Editing a nanobody against a bacterial serine aminopeptidase S33 domain-containing protein

Target sequence: MPNYEEFDRDPELLTFIFYPRRGVDPCPSYASDVIIQAADEIFISCRFYSVDAGNPWILYFHGNGEIASDYDQIAPFYLQKKINLVVADYRGYGLSSGMPSLGNMLEDCHPIFTAVRKELSRQGYAGKLWIMGRSLGSLSALELAASHPDEINGIILESGFTSILPILRHLFLPPLADQSLLEQIRKEASELVGKIFLPALVIHGDRDTLVPLQEGRNLYEGLGSSQKRLLIIPNSDHNTIIFTHPDLYFGAISEFIEKTV

Starting nanobody, numbered sequentially along the chain: QVQLQESGGGLVQAGGSLRLSCAASGSIRNIAIVGWYRQAPGKLRELVAAINNIGVTLYADSVKGRFTISRDNAKNTVYLQMNSLKAEDTAVYYCNAIRIGGRDLSLYWGQGTQVTVSS

Folding the sequences together gives this model.
């Protein structure tokens, strides 16, 4: 993973990067919560959505400001396509303990992945996972895909980016003074993305003003995958990408999973 | 939908002061960041100052010690107090707001207010 230690040493900067929200809605009948231990005294909440545990599973890392239970009304679109979903909350989000940092967000995805696989095995699911990240969560998905390629069937990146740096610039945060650090991070992130050879689906709205489409194009071009697709959802922004053309969005995900079983 | 209205710009002598205001209206829940940006003719827009929902502030190096950003939540207004103004501060100043809550990640801009610093 890229070395974000200089950002993590600045707790005021972290409050401009992460917008944690605590809380949880009650589980609908198709959902259950599992708490895992990611580190000493650090507990991560994951919401599992399924109707048939034998169907394919996506491990999903959500966007900034979201929590896992925000997906209670979205999960049925996946379930209707016979795709199960696990949504993980970063430290400080939902019911997860601790406070978020760039380093712990990327580090925690590994024990989350291990614990989710173990839980799904206990439910009778023997297949590999698909990993999905939306916006900020694309960084966690990229970290997993680079580190666990033999245990993952494919990666899906919605409104994603290669590193945190474009998001800092696009959110109009102050530029960092140390250009050598910025260049090192760009190089490390580009190298990580280039080592991902898994099948990949990159989805982006053409009107996204928070994460411009060019970031999705850069991510798509940087992936080392021989089997990759860039899907541009017309007339869609960062918020509306799921619902402007839901048949196109969920249809593409369903097709991708079918082709990569 | 957030509407942002800047005010307080104008002509000021070098060494003087101005206070800019950015009033927010509409659906203002979950505004996470409010920032002041400026753009001089022929230059890229740059961040001047920002304040987040817990009161933490950030400043560009070129304005530290001279400018102060503050927030009045009762009036839904963010202020930029600009002291010891220099000719280099001449620009159109823009307010922006970033909403972050649930899936609502939205960016809004005001129309801008001109600041001109005369020698």
């Amino acid at each position: 993973m890229p070395n974000y230690e200089e950002f993590d040493r600045d707790p005021e900067l972290l409050t401009f990067i992460f917008y944690p929200r605590r809380g949880v809605d009650p589980c609908p009948s198709y959902a259950s919560d599992v708490i895992i231990q990611a580190a000493d005294e650090i507990f991560i909440s994951c919401r599992f959505y399924s109707v048939d545990a034998g169907n394919p599973w996506i491990l999903y890392f959500h966007g900034n400001g979201e929590i896992a239970s925000d997906y209670d009304q979205i999960a049925p679109f996946y379930l209707q396509k016979k795709i199960n979903l696990v949504v993980a909350d970063y430290r400080g989000y939902g019911l997860s303990s601790g406070m978020p940092s760039l380093g712990n967000m990327l580090e925690d995805c590994h024990p989350i992945f291990t614990a989710v696989r173990k839980e799904l095995s206990r439910q009778g699911y023997a297949g590999k996972l698909w990993i999905m990240g939306r916006s900020l969560g694309s960084l966690s998905a990229l970290e997993l895909a680079a580190s666990h390629p033999d245990e993952i069937n494919g990666i899906i990146l919605e409104s994603g980016f290669t590193s945190i740096l474009p998001i800092l610039r696009h959110l109009f945060l102050p530029p960092l003074a140390d250009q050598s650090l910025l260049e090192q991070i760009r190089k490390e992130a580009s190298e990580l993305v280039g080592k991902i050879f898994l099948p990949a689906l990159v989805i982006h709205g053409d009107r996204d003003t928070l994460v411009p489409l060019q970031e999705g194009r850069n991510l798509y071009e940087g992936l080392g995958s021989s089997q990759k697709r860039l899907l541009i959802i017309p007339n869609s922004d960062h918020n509306t990408i799921i619902f402007t053309h839901p048949d196109l969005y969920f249809g593409a995900i369903s097709e991708f999973i079918e082709k990569t079983v | 939908q957030v509407q942002l209205q800047e005010s307080g710009g104008g002509l000021v002598q070098a060494g003087g002061s101005l206070r800019l205001s950015c009033a927010a209206s509409g659906s203002i829940r979950n505004i996470a960041i409010v920032g002041w940006y400026r753009q001089a003719p022929g230059k890229l827009r740059e961040l001047v100052a920002a304040i987040n929902n817990i009161g933490v502030t950030l400043y560009a190096d070129s304005v530290k010690g001279r400018f102060t950003i503050s927030r009045d939540n009762a009036k839904n207004t963010v202020y930029l107090q600009m002291n010891s103004l220099k000719a280099e501060d001449t620009a159109v100043y823009y307010c922006n707001a970033i909403r972050i809550g649930g899936r609502d990640l939205s960016l809004y801009w005001g129309q801008g207010t001109q600041v001109t610093v005369s020698s």

Every structure and binding effect described here is a computed prediction, and none has been measured.

The first candidate changes the nanobody's Ser106 to Asn. This CDR3 serine hydrogen-bonds to the target's Asn239. What does a longer polar side chain do here?

Prediction: The edit is predicted to weaken binding. Asn106 only grazes the target's Asp237 and Asn239, and the hydrogen bond is gone, probably because the amide cannot take the short hydroxyl's place. The starting design remains the running best.

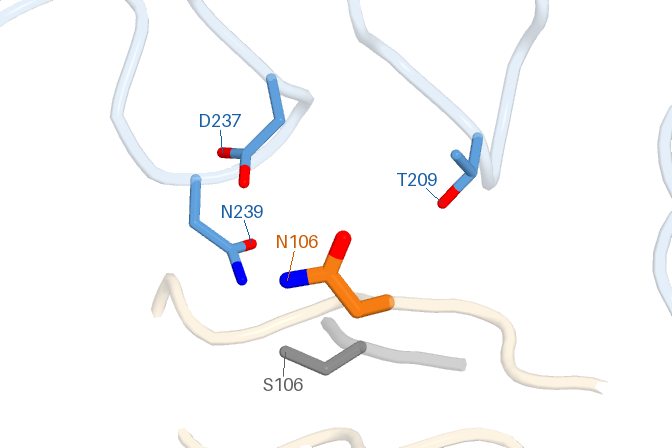
Ser106 to Asn beside target Thr209, Asp237 and Asn239, with the old side chain gray, the new one orange and target residues blue. Only one of the repeated predictions is pictured each time, with dashes for its possible hydrogen bonds; the text goes by what most predictions agree on, which may be fewer bonds.

In CDR2, Asn52 hydrogen-bonds to both the backbone and side chain of the target's Thr15 and rests against Phe16. How does Asn52 to Gln fare?

Prediction: This candidate is predicted to bind far more weakly. Gln52 keeps the bond to Thr15's backbone but loses the side-chain bond and the Phe16 contact, while the nanobody's Ile54 slips off Thr15. One extra carbon seems to upset a close fit.

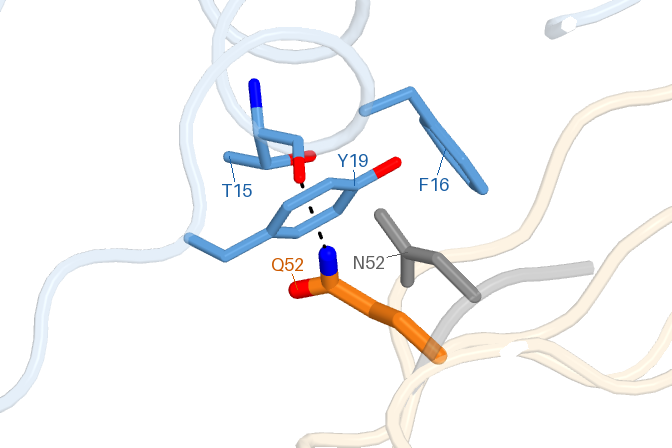
Asn52 to Gln, with target Thr15, Phe16 and Tyr19.

Next, Asn52 to Ala comes together with Val56 to Ala. Both CDR2 residues touch the target's Phe16, with Asn52 also bonding to Thr15 and Val56 lying against Glu12. What follows from trimming both?

Prediction: The pair is predicted to be strongly deleterious, and no reliable bound arrangement emerges. Removing hydrogen bonding and nonpolar surface together is a plausible cause, though neither edit can be singled out.

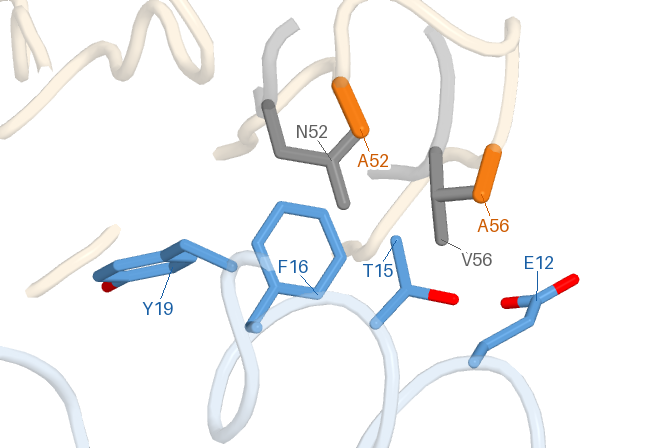
Asn52 to Ala and Val56 to Ala, with target Glu12, Thr15, Phe16 and Tyr19.

Ile100, in CDR3, leans on the target's Tyr19. What is the effect of Ile100 to Val, which removes one carbon?

Prediction: The edit is expected to enhance affinity, and this candidate becomes the running best. Val100 still meets Tyr19, so the contacts do not explain the gain. The smaller branched side chain may simply fit more easily.

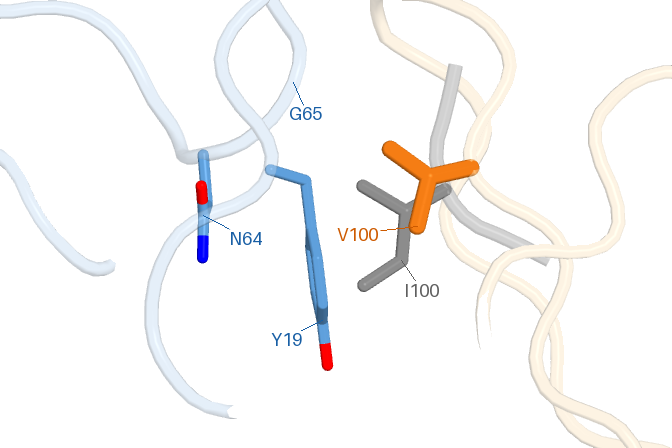
Ile100 to Val, with target Tyr19, Asn64 and Gly65.

Further along CDR3, Leu105 touches the target's Tyr19 and Leu210, and its backbone hydrogen-bonds to Asn239. Does Leu105 to Phe make a difference?

Prediction: The change is predicted to be neutral and is not kept. Phe105 retains Leu210 and the backbone bond but trades Tyr19 for Asn64, and the nanobody's Gly102 gains a backbone bond to the target's Gly65. Gains and losses apparently cancel.

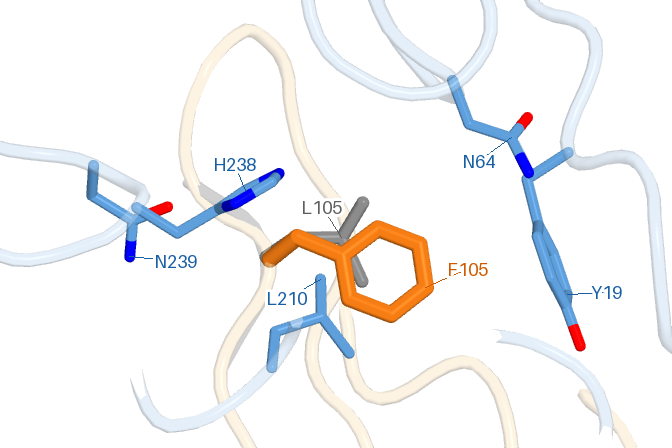
Leu105 to Phe, with target Tyr19, Asn64, Leu210, His238 and Asn239.

Leu58, in CDR2, sits against the target's Phe16. How does the complex respond to Leu58 to Gly?

Prediction: Binding is predicted to diminish sharply. Gly58 scarcely reaches the target's Phe16 or Leu173, and the nanobody's framework Tyr37 stops packing against Phe172. New CDR3 contacts do not compensate. Glycine probably leaves a hydrophobic patch uncovered and may loosen the nanobody's strand.

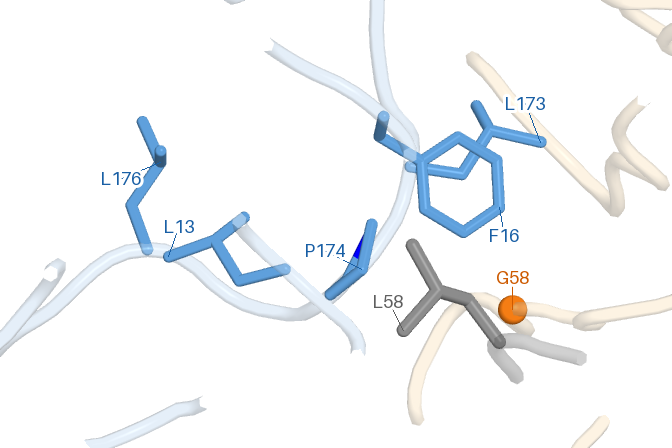
Leu58 to Gly, with target Leu13, Phe16, Leu173, Pro174 and Leu176.

Also in CDR2, Ile54 rests on the target's Thr15. What happens with Ile54 to Val?

Prediction: Weaker binding is predicted, and the running best stands. Val54 makes no lasting contact with the target, which suggests that it is too short to reach Thr15.

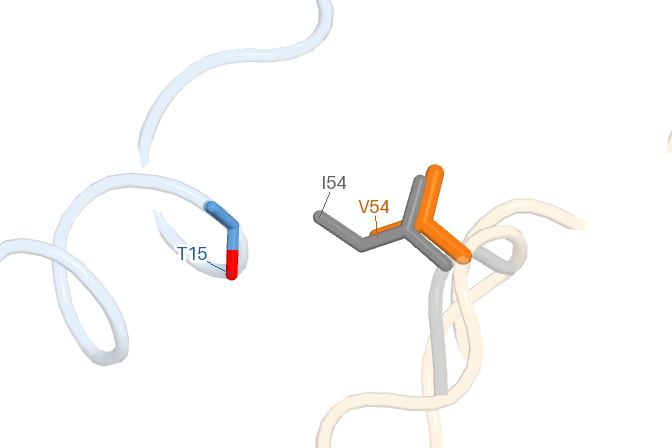
Ile54 to Val, with target Thr15.

The running best has Val100 against the target's Tyr19. Where does Val100 to Pro lead?

Prediction: The edit is expected to reduce affinity greatly. Pro100 has no stable contact, and the CDR3 contacts rearrange. The nanobody's Asp104 gives up the target's Asn239 for Gly65, Arg134 and His238, while Leu105 leaves Leu210. Proline's constrained backbone likely reshapes the loop, at a cost that even a new salt bridge to Arg134 cannot repay.

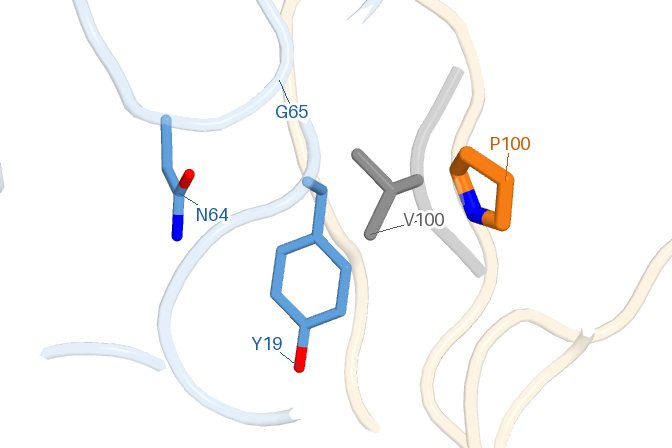
Val100 to Pro, with target Tyr19, Asn64 and Gly65.

Arg103 of CDR3 forms salt bridges with the target's Glu66 and Glu158, hydrogen-bonds to Tyr71 and lies along Ile74 and Ile242. It also sits close to the like charge of the target's Arg134. What comes of Arg103 to Asn?

Prediction: The candidate is predicted to bind much more weakly. Asn103 touches only the target's Asn239, which loses its bond to the nanobody's Asp104. Arginine's reach and pairing with acidic residues appear to outweigh any repulsion from Arg134.

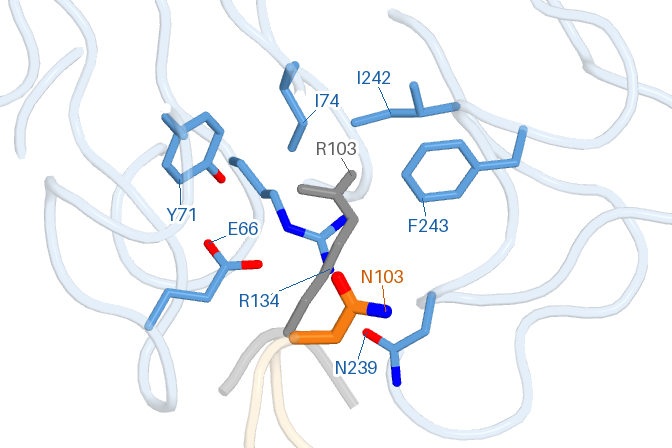
Arg103 to Asn, with target Glu66, Tyr71, Ile74, Arg134, Asn239, Ile242 and Phe243.

Back at the CDR2 contact with the target's Thr15, how does Ile54 to Leu compare with the running best?

Prediction: Binding is predicted to be essentially unchanged, so isoleucine stays. Leu54 still touches Thr15. Taken with the valine result, this suggests that reach matters more here than where the side chain branches.

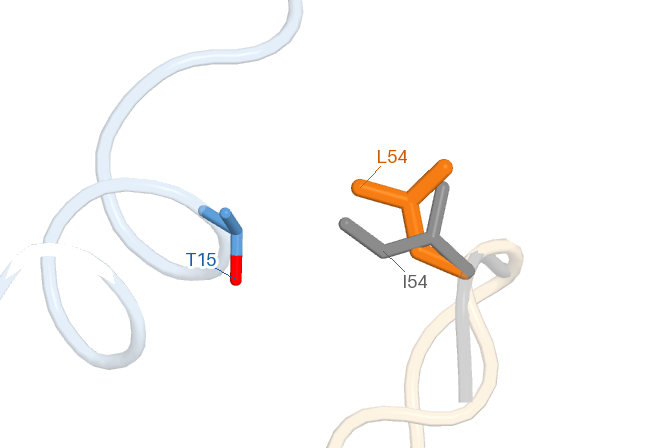
Ile54 to Leu, with target Thr15.

Another candidate combines Asn52 to Ile with Leu58 to Met. Both CDR2 residues contact the target's Phe16, and Asn52 hydrogen-bonds to Thr15. What does this pairing do?

Prediction: It is predicted to weaken binding severely, and the nanobody cannot be placed on the target with confidence. Isoleucine has no polar group to offer Thr15, a likely factor given the other replacements of Asn52, but methionine's share is unknown.

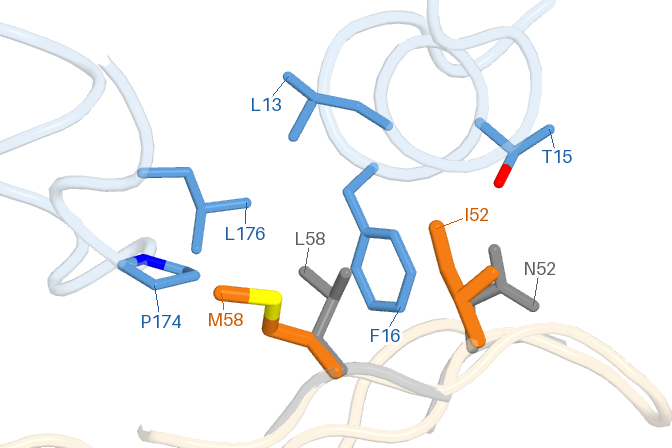
Asn52 to Ile and Leu58 to Met, overlaid on the running best's pose, with target Leu13, Thr15, Phe16, Pro174 and Leu176.

In CDR1, Ala32 touches the target's Tyr19. What does adding a hydroxyl through Ala32 to Ser bring?

Prediction: The edit is predicted to be deleterious and is dropped. Ser32 still touches Tyr19, so the contacts give no clear reason. Partly burying a hydroxyl without a bonding partner may be the cost.

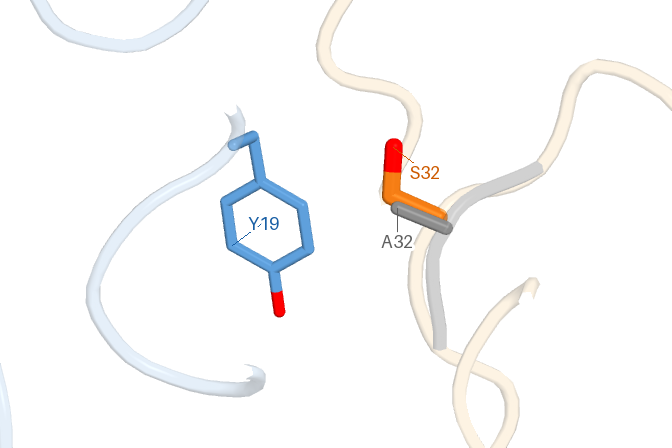
Ala32 to Ser, with target Tyr19.

Now Ile51 to Val is paired with Val56 to Thr, both in CDR2. Ile51 only brushes the target's Phe16, while Val56 lies against Glu12 and Phe16. How do these similarly shaped replacements fare?

Prediction: Together they are expected to reduce affinity, and neither is kept. Both new residues make the same contacts as the old ones. A polar threonine may suit Phe16 less well, or Val51 may support the loop differently; the two effects cannot be separated.

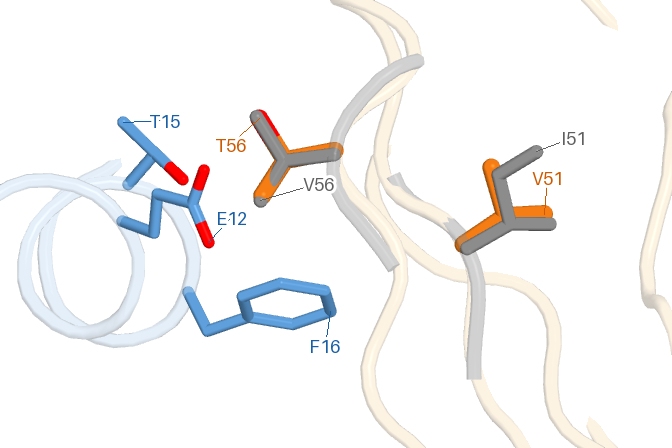
Ile51 to Val and Val56 to Thr, with target Glu12, Thr15 and Phe16.

Ser106 in CDR3 still hydrogen-bonds to the target's Asn239. What about a nonpolar replacement, Ser106 to Ile?

Prediction: This candidate is predicted to bind more weakly. Ile106 hardly meets Asn239, and the nanobody's Asp104 loses its own bond to that residue. Since asparagine also falls short, the position seems to need both small size and a hydrogen-bonding group.

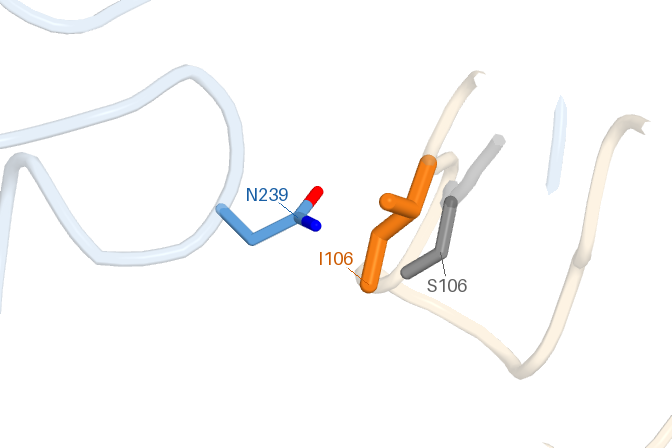
Ser106 to Ile, with target Asn239.

Ile33, in CDR1, contacts the target's Phe16 and Tyr19. What is the result of Ile33 to Ala?

Prediction: The edit is predicted to boost binding and joins Val100 in the new running best. Ala33 keeps Phe16 and exchanges Tyr19 for Phe172. The nanobody's Ala50 now meets both phenylalanines and its Asn96 meets Phe172, although its Tyr37 loses a hydrogen bond to the backbone of the target's Leu171. Removing bulk probably lets the aromatic rings settle closer to the nanobody.

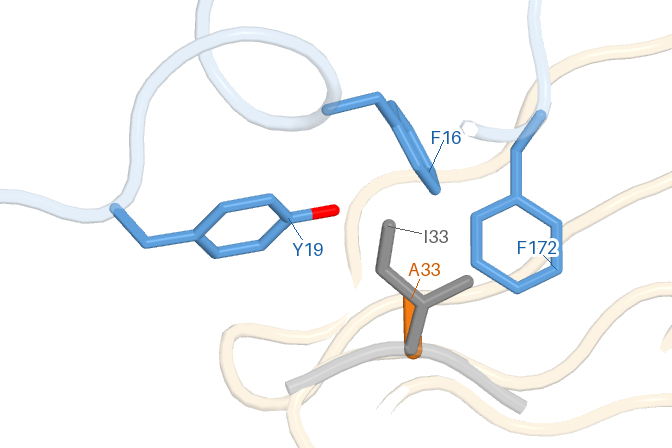
Ile33 to Ala, with target Phe16, Tyr19 and Phe172.

In CDR3, Ile98 to Leu is combined with Leu105 to Phe. Ile98 touches the target's Tyr19 and Phe172, while Leu105 touches Leu210 and bonds through its backbone to Asn239. How does the combination do?

Prediction: It is predicted to strengthen binding, and both edits are carried forward. Leu98 adds the target's Leu171 to its contacts, and Phe105 adds Tyr19, Asn64 and Leu171. The nanobody's Tyr37 gains a bond to the backbone of the target's His170, though it and Asn96 stop packing against Phe172. The new side chains may fill the space around Tyr19 and Leu171 more completely. Phe105 alone was predicted to be neutral, but that was before Ala33, and Leu98 is never tried alone, so neither can claim the gain.

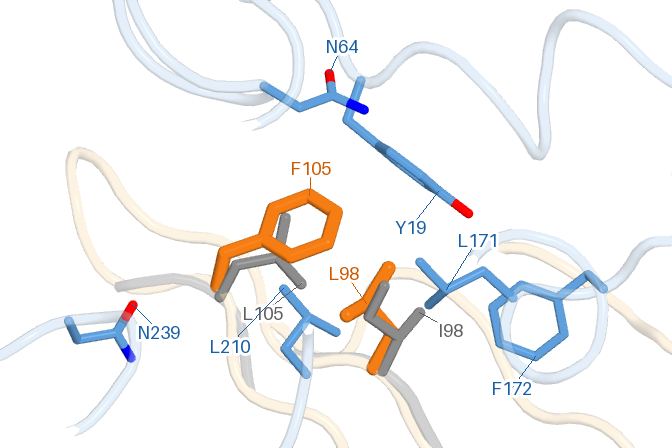
Ile98 to Leu and Leu105 to Phe, with target Tyr19, Asn64, Leu171, Phe172, Leu210 and Asn239.

This candidate is the overall best. It carries Ile33 to Ala, Ile98 to Leu, Ile100 to Val and Leu105 to Phe, has a confidently modelled interface, and is predicted to bind far more tightly than the starting design.

Final sequence: QVQLQESGGGLVQAGGSLRLSCAASGSIRNIAAVGWYRQAPGKLRELVAAINNIGVTLYADSVKGRFTISRDNAKNTVYLQMNSLKAEDTAVYYCNALRVGGRDFSLYWGQGTQVTVSS

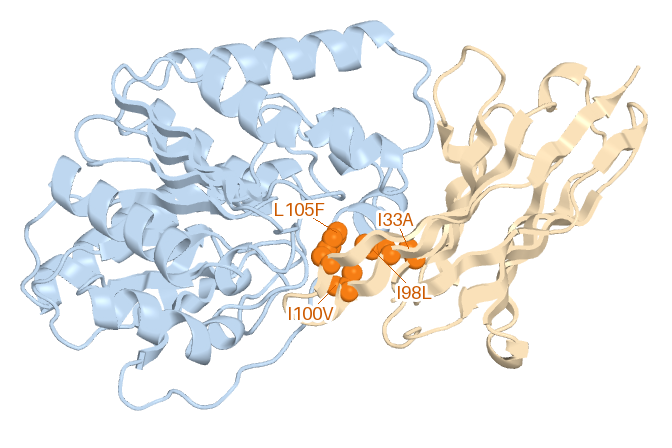
The final complex, with the target pale blue, the nanobody pale orange and the side chains that differ from the start as orange spheres.

For this target, the predictions favor closely fitted nonpolar side chains around its Phe16, Tyr19, Leu171 and Phe172. On the nanobody, that means alanine at 32 and 33, valine at 100, a substantial hydrophobic residue such as leucine at 58, and Leu98 together with Phe105. Position 54 needs the reach of isoleucine or leucine to meet the target's Thr15. Val56 and the framework's Tyr37 and Leu47 also contribute contacts, though none is tested on its own.

The predictions also favor keeping the nanobody's polar anchors: Asn52 for the target's Thr15, the long, positively charged Arg103 for Glu66 and Tyr71, and Ser106, alongside Asp104, for Asn239. They argue against replacing Asn52, Arg103 or Ser106, and against glycine at 58, proline at 100, valine at 54 or a hydroxyl at 32. The predicted gains all come from adjusting the size and shape of nonpolar side chains while those anchors stay in place.